The target is BioM, the ATPase component of the energizing module of a biotin ECF transporter from Agrococcus.

Target sequence: MIRVQGASVFAPSPDGRGSVTILDDATCTLAARRTAVVGENGSGKSTLARVIGGLIKSEGSVDAPERIGFLFSNPGAQPVMPTVQEDVALSFRGRGLSRAEIRERTASALQEHRLTDLAEHSCHSLSSGQQQRLALCAILAGEPELVIADEPTSFLDGRHRRIVRDRLFADNAPDLLLVTHDLELASRCDEAILVEAGRITMQGPADAVVATYEKSLE

Starting minibinder: MTKPEAVQEIRKLYYRVVFANEDGNGNVDIEELRDLIQDMIDELFDSDDPDDYDRVVDRLEDRLEDLI

Computed backbone of the complex, before any changes:
Amino acid sequence: MIRVQGASVFAPSPDGRGSVTILDDATCTLAARRTAVVGENGSGKSTLARVIGGLIKSEGSVDAPERIGFLFSNPGAQPVMPTVQEDVALSFRGRGLSRAEIRERTASALQEHRLTDLAEHSCHSLSSGQQQRLALCAILAGEPELVIADEPTSFLDGRHRRIVRDRLFADNAPDLLLVTHDLELASRCDEAILVEAGRITMQGPADAVVATYEKSLE
Amino acid sequence: MTKPEAVQEIRKLYYRVVFANEDGNGNVDIEELRDLIQDMIDELFDSDDPDDYDRVVDRLEDRLEDLI
């Protein structure tokens, strides 16, 4: 369950004078397994996801699961360790697993995401599609309660887009908070929220919210 | 806090700086940032004292605030 109460976020004005409001008293309770966040670019939808994930401070309050995986649209910035196997292995470390069990789980995760041959490569030598698979691999290895995915398919070709979609929507996948402009993808969620000018203006079944949003664009 | 919780906090702190840098609120060399993160992770796993986990996260947060 995610509970957002009165979340407000401000950013410096582009002209350097004062601030602009990015989120304006955003309030919602999200209890569905898969929730889409839709709205126009600049509406605040990504900022809301970052607030929920604890990546941006806000006024108000947020109550969210403790174990959150973040899947960014820019996969190149996401790994923190030097090599593919080290970045994936980090998700297993400190959890009481033996060194041998960490190696075995890392190898299994790499194989599942078709990264085995890249295990010893630098994370930064990978193609963007390979980096996206690495990010997804490392996130899911951590067994998060919630995945927050911010435009996870926007810059992927058809094959990589399908792979990411299928993993995020798998029967055994974690709960999902999906920020997307892809309304077909949003409609696959259980619920959606519509963000307009920093406010949450609608919440309900995903197909109903998407239909309302599409109509508003006409 | 536990070691997995400390790793999660370290990842969050890394991502905060990455997003701030992309938003133009800093001039951060990402490679140097990753080196710092890797050093903090190494320090975390070199300790068996839970008080050290909190101190590593707090020190990292302080150093990263200077970057943004």

All structures and outcomes here are computed, and none has been checked by experiment.

Round 1 tried Y15->W + I41->L in the binder, and the pair was predicted to be tolerated, without any gain. The tryptophan kept the tyrosine's contacts with target F70 and F72 but lost L55 and Q78, while leucine rested against target L90 as isoleucine had. Both replacements preserved the side chain's general character, which may explain the even result. The starting design stayed in place.

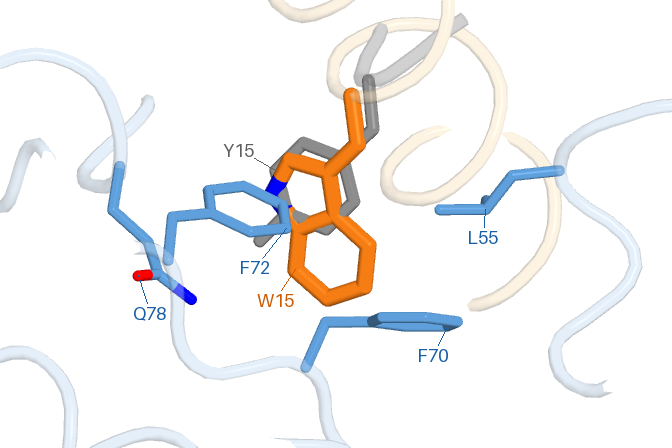
Binder Y15->W beside target L55, F70, F72 and Q78, with the old side chain gray, the new one orange and target residues blue. In every panel, a dashed line is a polar contact in that particular model; the text follows the consensus of the predictions, so the two can differ.

In round 2, E22->M left predicted affinity about the same and was not kept. The glutamate, in a binder loop, had hydrogen bonded to target N74, whereas methionine found no lasting partner. That bond apparently contributed little.

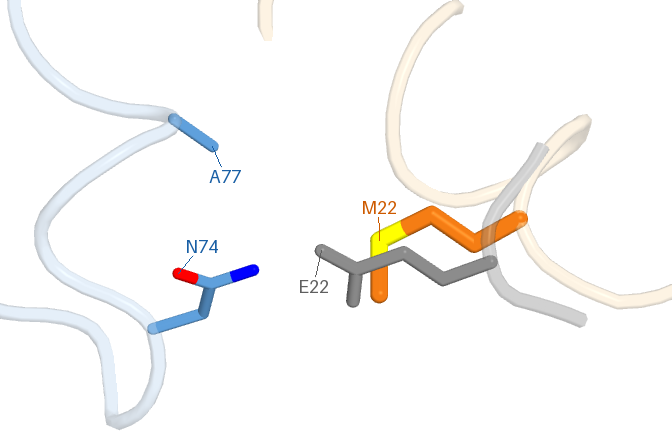
Binder E22->M near target N74 and A77.

Q38->L + F45->L, in round 3, scored far below the starting design. Both sit in the binder's second helix. Leucine 38 lay against target M81 and P82 but could not make the glutamine's hydrogen bond to the V80 backbone. Leucine 45 touched target R93 but lost G94, which the phenylalanine had also covered. Either loss could have been responsible.

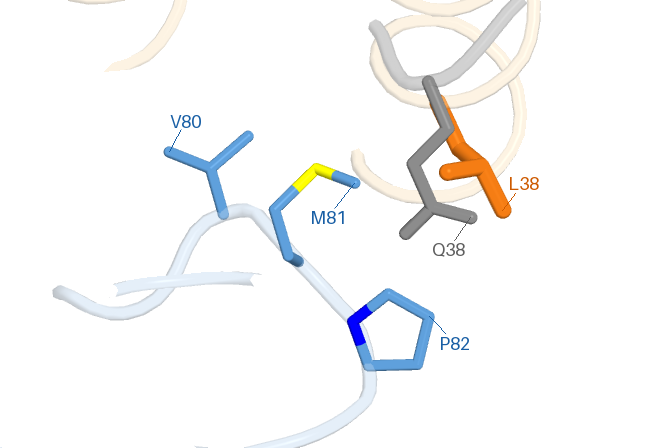
Binder Q38->L with target V80, M81 and P82.

Round 4 combined E22->A + F45->Y and was predicted to destabilize the complex severely. Alanine gave up the bond to target N74, and tyrosine kept target R93 but lost G94. Since removing the N74 bond had been harmless earlier, position 45 was the likelier cause.

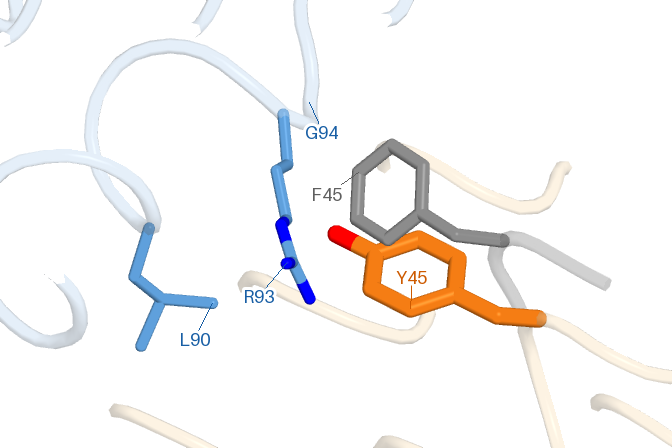
Binder F45->Y with target L90, R93 and G94.

E43->L, in round 5, was predicted to boost binding. Neither side chain at this second-helix position made steady contact with the target. Elsewhere, binder E22 gained a salt bridge with target R50, and binder R16 lost its hydrogen bond to the G54 backbone. The benefit may have been indirect, since leucine favors helices and removes a charge from a very acidic stretch, but the contacts do not settle it. This became the best design so far, and L43 was carried forward.

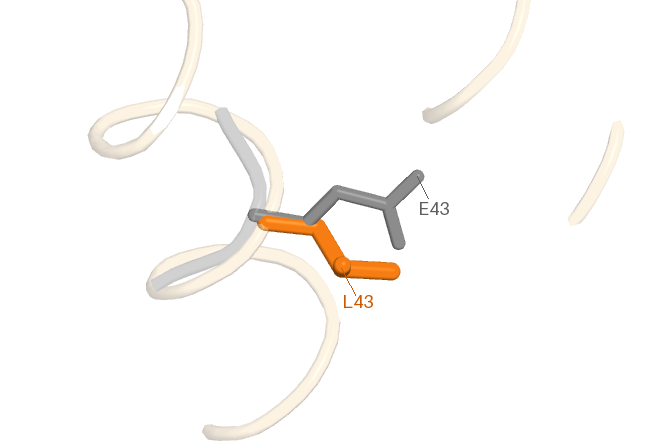
Binder E43->L, with no target residue close enough to be drawn.

With Y14->F + R16->L in round 6, predicted affinity was lower than for the best design so far. Phenylalanine lay against target A77 and V80 but lacked the hydroxyl that had bonded to the A77 backbone. Leucine kept the arginine's contact with target L55 and removed a positive charge near K57. Any relief of repulsion was evidently too small, and the missing hydrogen bond was a plausible cost.

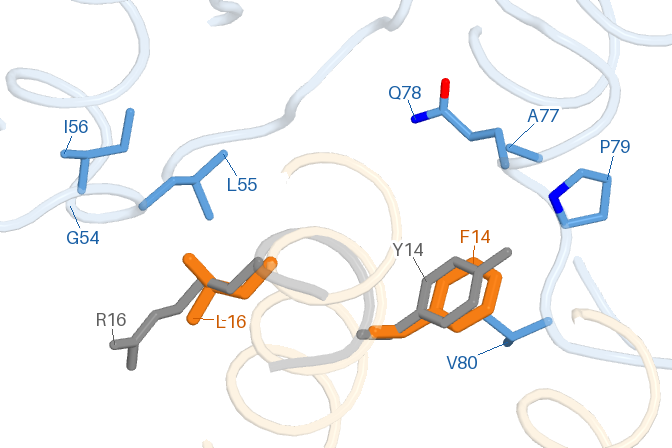
Binder Y14->F + R16->L among target G54, L55, A77 and V80.

Round 7 introduced R16->D + R34->F, predicted to be highly damaging. The short aspartate only grazed target L55 and I56. Binder R34 had hydrogen bonded to target H124 and the backbone of G76 and P79, and phenylalanine exchanged those bonds for nonpolar contact with V80, M81 and P82. Backbone carbonyls need donors, which a phenyl ring cannot supply, so this was probably a poor trade.

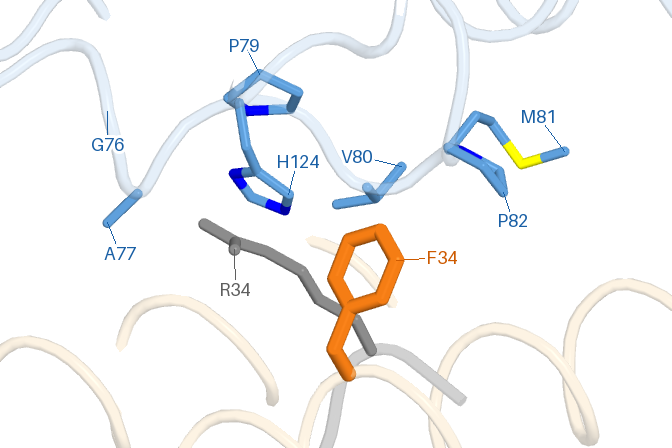
Binder R34->F with target G76, P79, V80, M81, P82 and H124.

The single replacement Y14->V in round 8 scored far below the best design so far. Valine scarcely reached target A77, Q78 and V80, and the hydrogen bond to A77 disappeared. Binder R34 also lost its bond to target H124, and binder I37 its contact with V80. The tyrosine thus seemed to support neighboring contacts as well as its own.

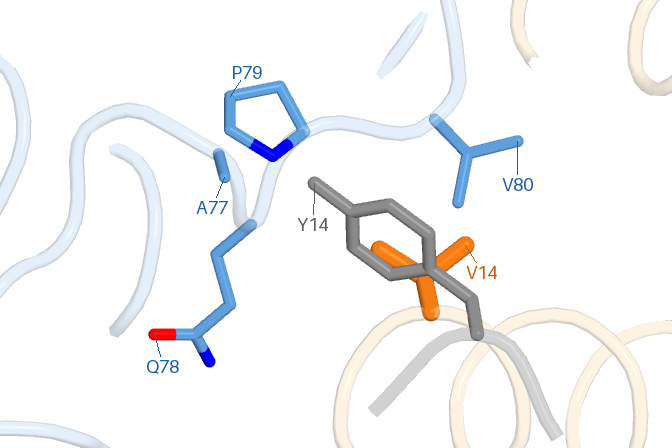
Binder Y14->V facing target A77, Q78, P79 and V80.

Round 9, F19->V + E22->D, was predicted to diminish binding. Valine retained target R50 and F72 and touched I56 in place of L55. Aspartate, one carbon shorter than glutamate, lost the salt bridge with target R50, although binder D23 picked one up. The round could not separate the smaller hydrophobic group from the shorter acid.

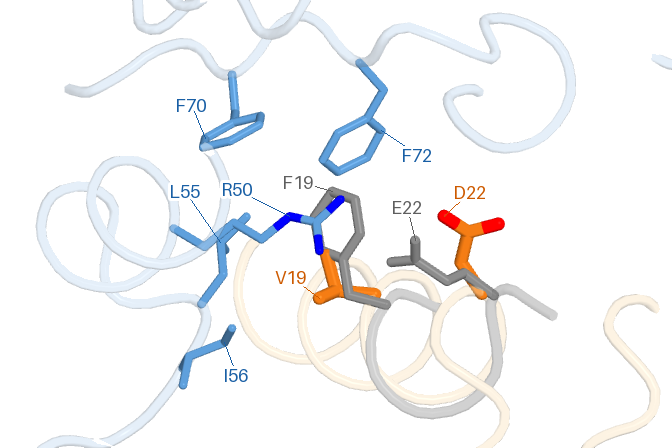
Binder F19->V + E22->D near target R50, L55, I56, F70 and F72.

Round 10 tested F45->Y alone, and predicted affinity was much lower. As in round 4, the ring stayed against target R93 and lost G94. Tyrosine adds only a hydroxyl, so this site probably had no room or no partner for a polar tip. The replacement was enough to account for the earlier drop as well.

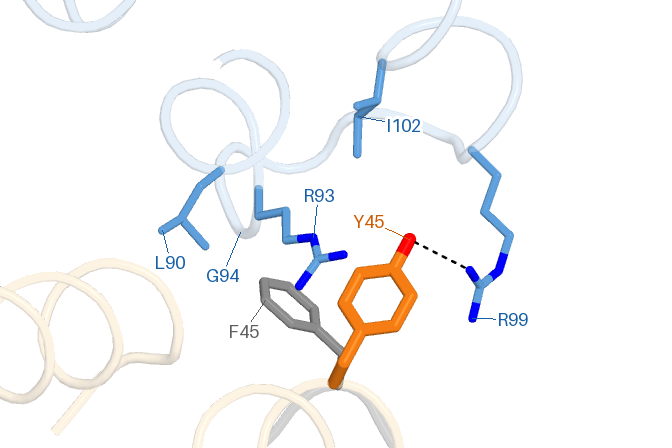
Binder F45->Y with target L90, R93, G94, R99 and I102.

In round 11, Q8->Y + Y14->R was predicted to weaken binding greatly. Tyrosine 8 kept a hydrogen bond to the target E66 backbone, added one to I68 and lay against R67 and I68. Arginine 14 bonded to the backbone of target A77 and P79 but lost the ring's contact with V80, and binder Q38 lost its bond to V80 too. The new hydrogen bonds apparently could not make up for disturbing that loop.

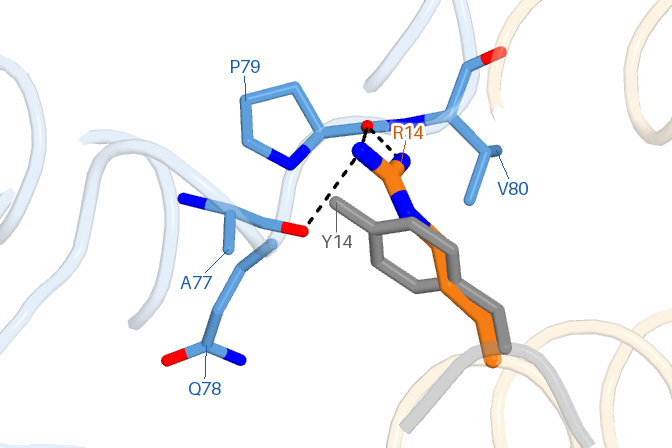
Binder Y14->R beside target A77, Q78, P79 and V80.

R16->E + R34->H followed in round 12 and scored far below the best design so far. Glutamate preserved the contact with target L55 and removed the like charge near K57. Histidine, however, only brushed target P79 and H124 and made none of the arginine's hydrogen bonds. Together with round 7, this suggested that position 34 needed a long donor, though both rounds also put an acid at position 16.

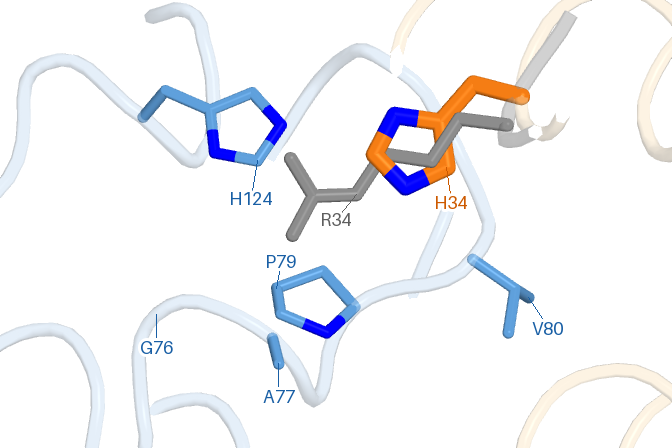
Binder R34->H with target G76, A77, P79, V80 and H124.

Round 13 paired V7->I + F19->V, with essentially no change in predicted affinity, and neither was kept. Isoleucine met target L90 as valine had. Valine 19 held target R50, L55 and F72 and added I56. An aromatic ring therefore seemed dispensable here, which cast more suspicion on E22->D in round 9, although isoleucine could have masked a cost.

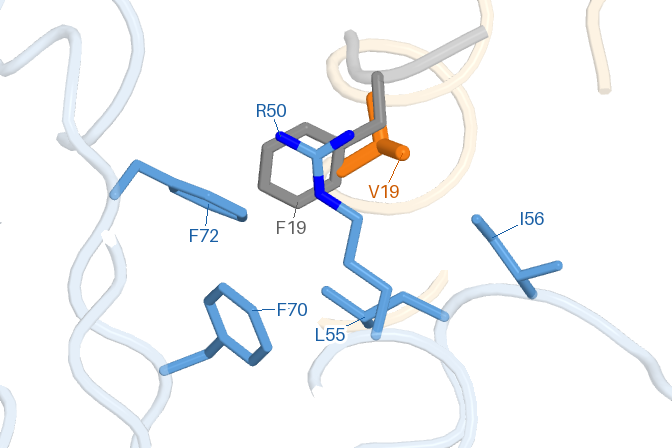
Binder F19->V with target R50, L55, I56, F70 and F72.

The replacements of round 14, R11->E + Q38->I, were predicted to destabilize the complex strongly. Binder R11 had lain loosely near target D87, L90 and S91, and glutamate only skimmed L90, putting a negative charge in the neighborhood of D87. Isoleucine 38, like leucine before it, touched target M81 and P82 without bonding to the V80 backbone. That repeated loss implicated the glutamine's amide, without isolating it.

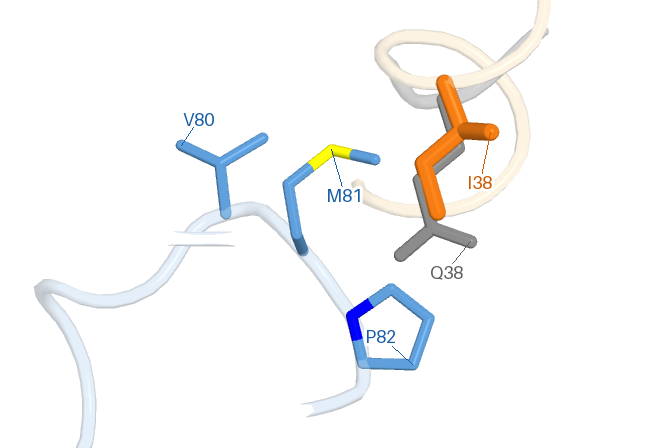
Binder Q38->I against target V80, M81 and P82.

P4->F, in round 15, scored level with the best design so far and was set aside. The ring met target G94 and R95 just as proline had, while binder Q8 lost its bond to the E66 backbone. Extra bulk at the start of the first helix brought no evident benefit.

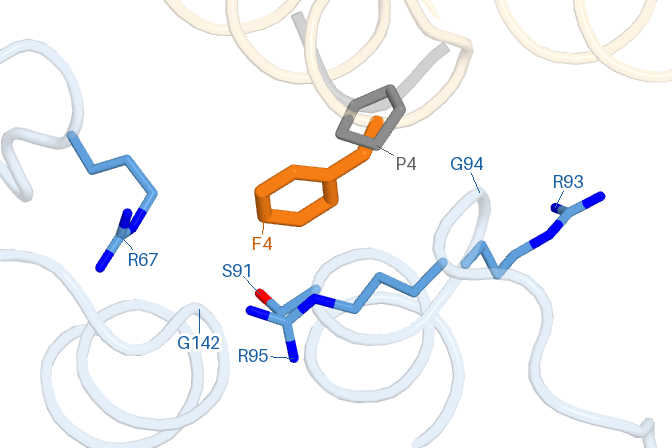
Binder P4->F near target R67, G94 and R95.

For R11->S + Y14->H in round 16, predicted affinity was far lower. Serine had no steady target contact. Histidine kept the hydrogen bond to the target A77 backbone but rested on Q78 instead of V80. As with arginine at position 14, the bond alone seemed insufficient, though the serine may have shared the blame.

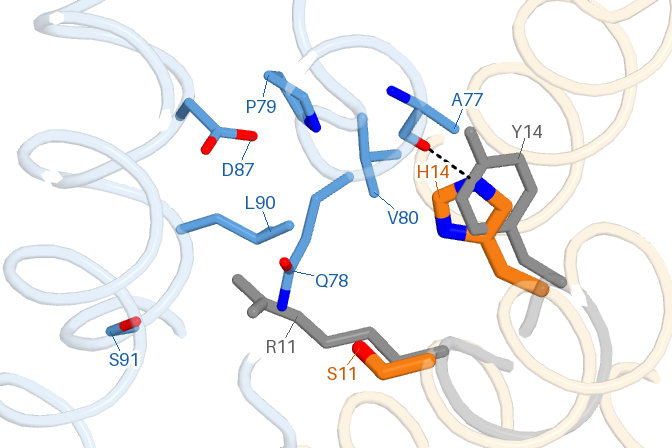
Binder R11->S + Y14->H with target A77, Q78, V80, D87, L90 and S91.

Round 17 brought Q8->F + R11->K, which was predicted to be advantageous. Phenylalanine exchanged the glutamine's bond to the target E66 backbone for contact with I68 and F70, hydrophobic strand residues well suited to a nonpolar ring. Lysine kept the positive charge and only lightly touched target V80 and L90. The added hydrophobic contact was the more obvious explanation, but neither replacement was tested alone. Both were carried forward in the new best design so far.

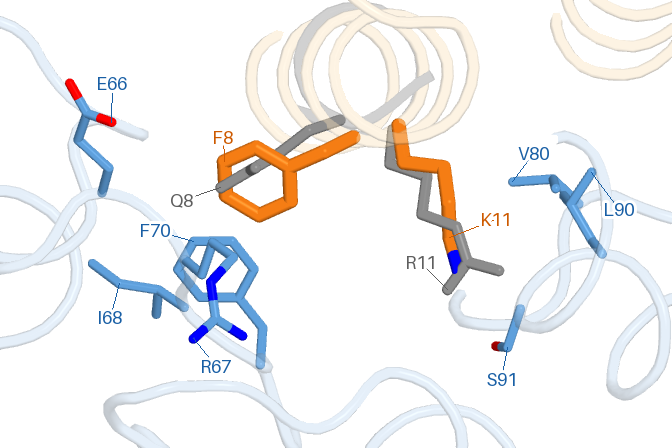
Binder Q8->F + R11->K with target E66, I68, F70, V80 and L90.

In round 18, P4->E + Y15->N scored below that design. Glutamate formed salt bridges with target R67 and R95 but left G94. Asparagine kept target L55 and F72 while losing F70 and Q78, including a hydrogen bond to the Q78 backbone, and binder F8 also slipped off F70. Exposed salt bridges were probably poor compensation for a thinner aromatic cluster.

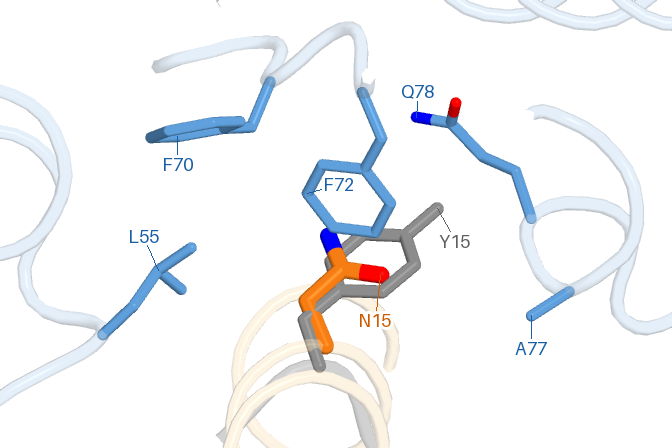
Binder Y15->N with target L55, F70, F72, A77 and Q78.

The best design overall came from round 17. It carried Q8->F + R11->K + E43->L and scored far above the start, with a confidently predicted interface.

Final minibinder: MTKPEAVFEIKKLYYRVVFANEDGNGNVDIEELRDLIQDMIDLLFDSDDPDDYDRVVDRLEDRLEDLI

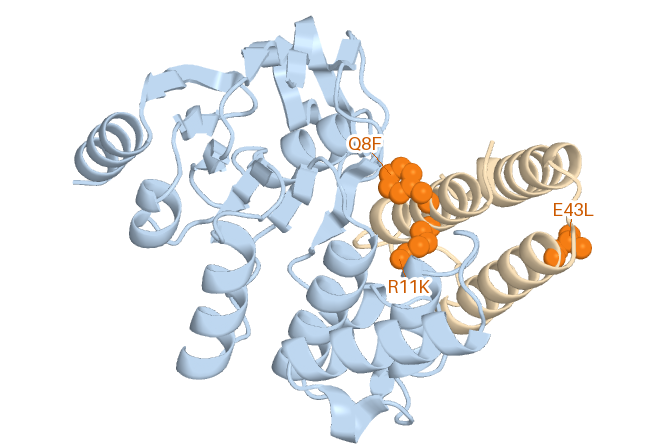
The final complex, with the target pale blue, the binder pale orange and the side chains that differ from the start as orange spheres.

Against this target, the predictions favor a hydrophobic first-helix face over target L55, I68, F70 and F72: phenylalanine at binder position 8, a large aromatic at 15, and phenylalanine or possibly valine at 19. Along the target's G76 to P82 stretch, they favor binder Y14 for both ring and hydroxyl, R34 as a long donor that also reaches H124, and Q38 for its backbone hydrogen bond. Aliphatic residues at binder positions 7 and 41 suit target L90, and binder F45 suits R93 and G94. The best-scoring design also had lysine at 11, leucine at 43 and E22 paired with target R50. The predictions argue most clearly against shrinking Y14 or adding a hydroxyl to F45 and, from paired replacements, against a small polar residue at 15 or giving up the hydrogen bonds of R34 and Q38 for hydrophobic contact.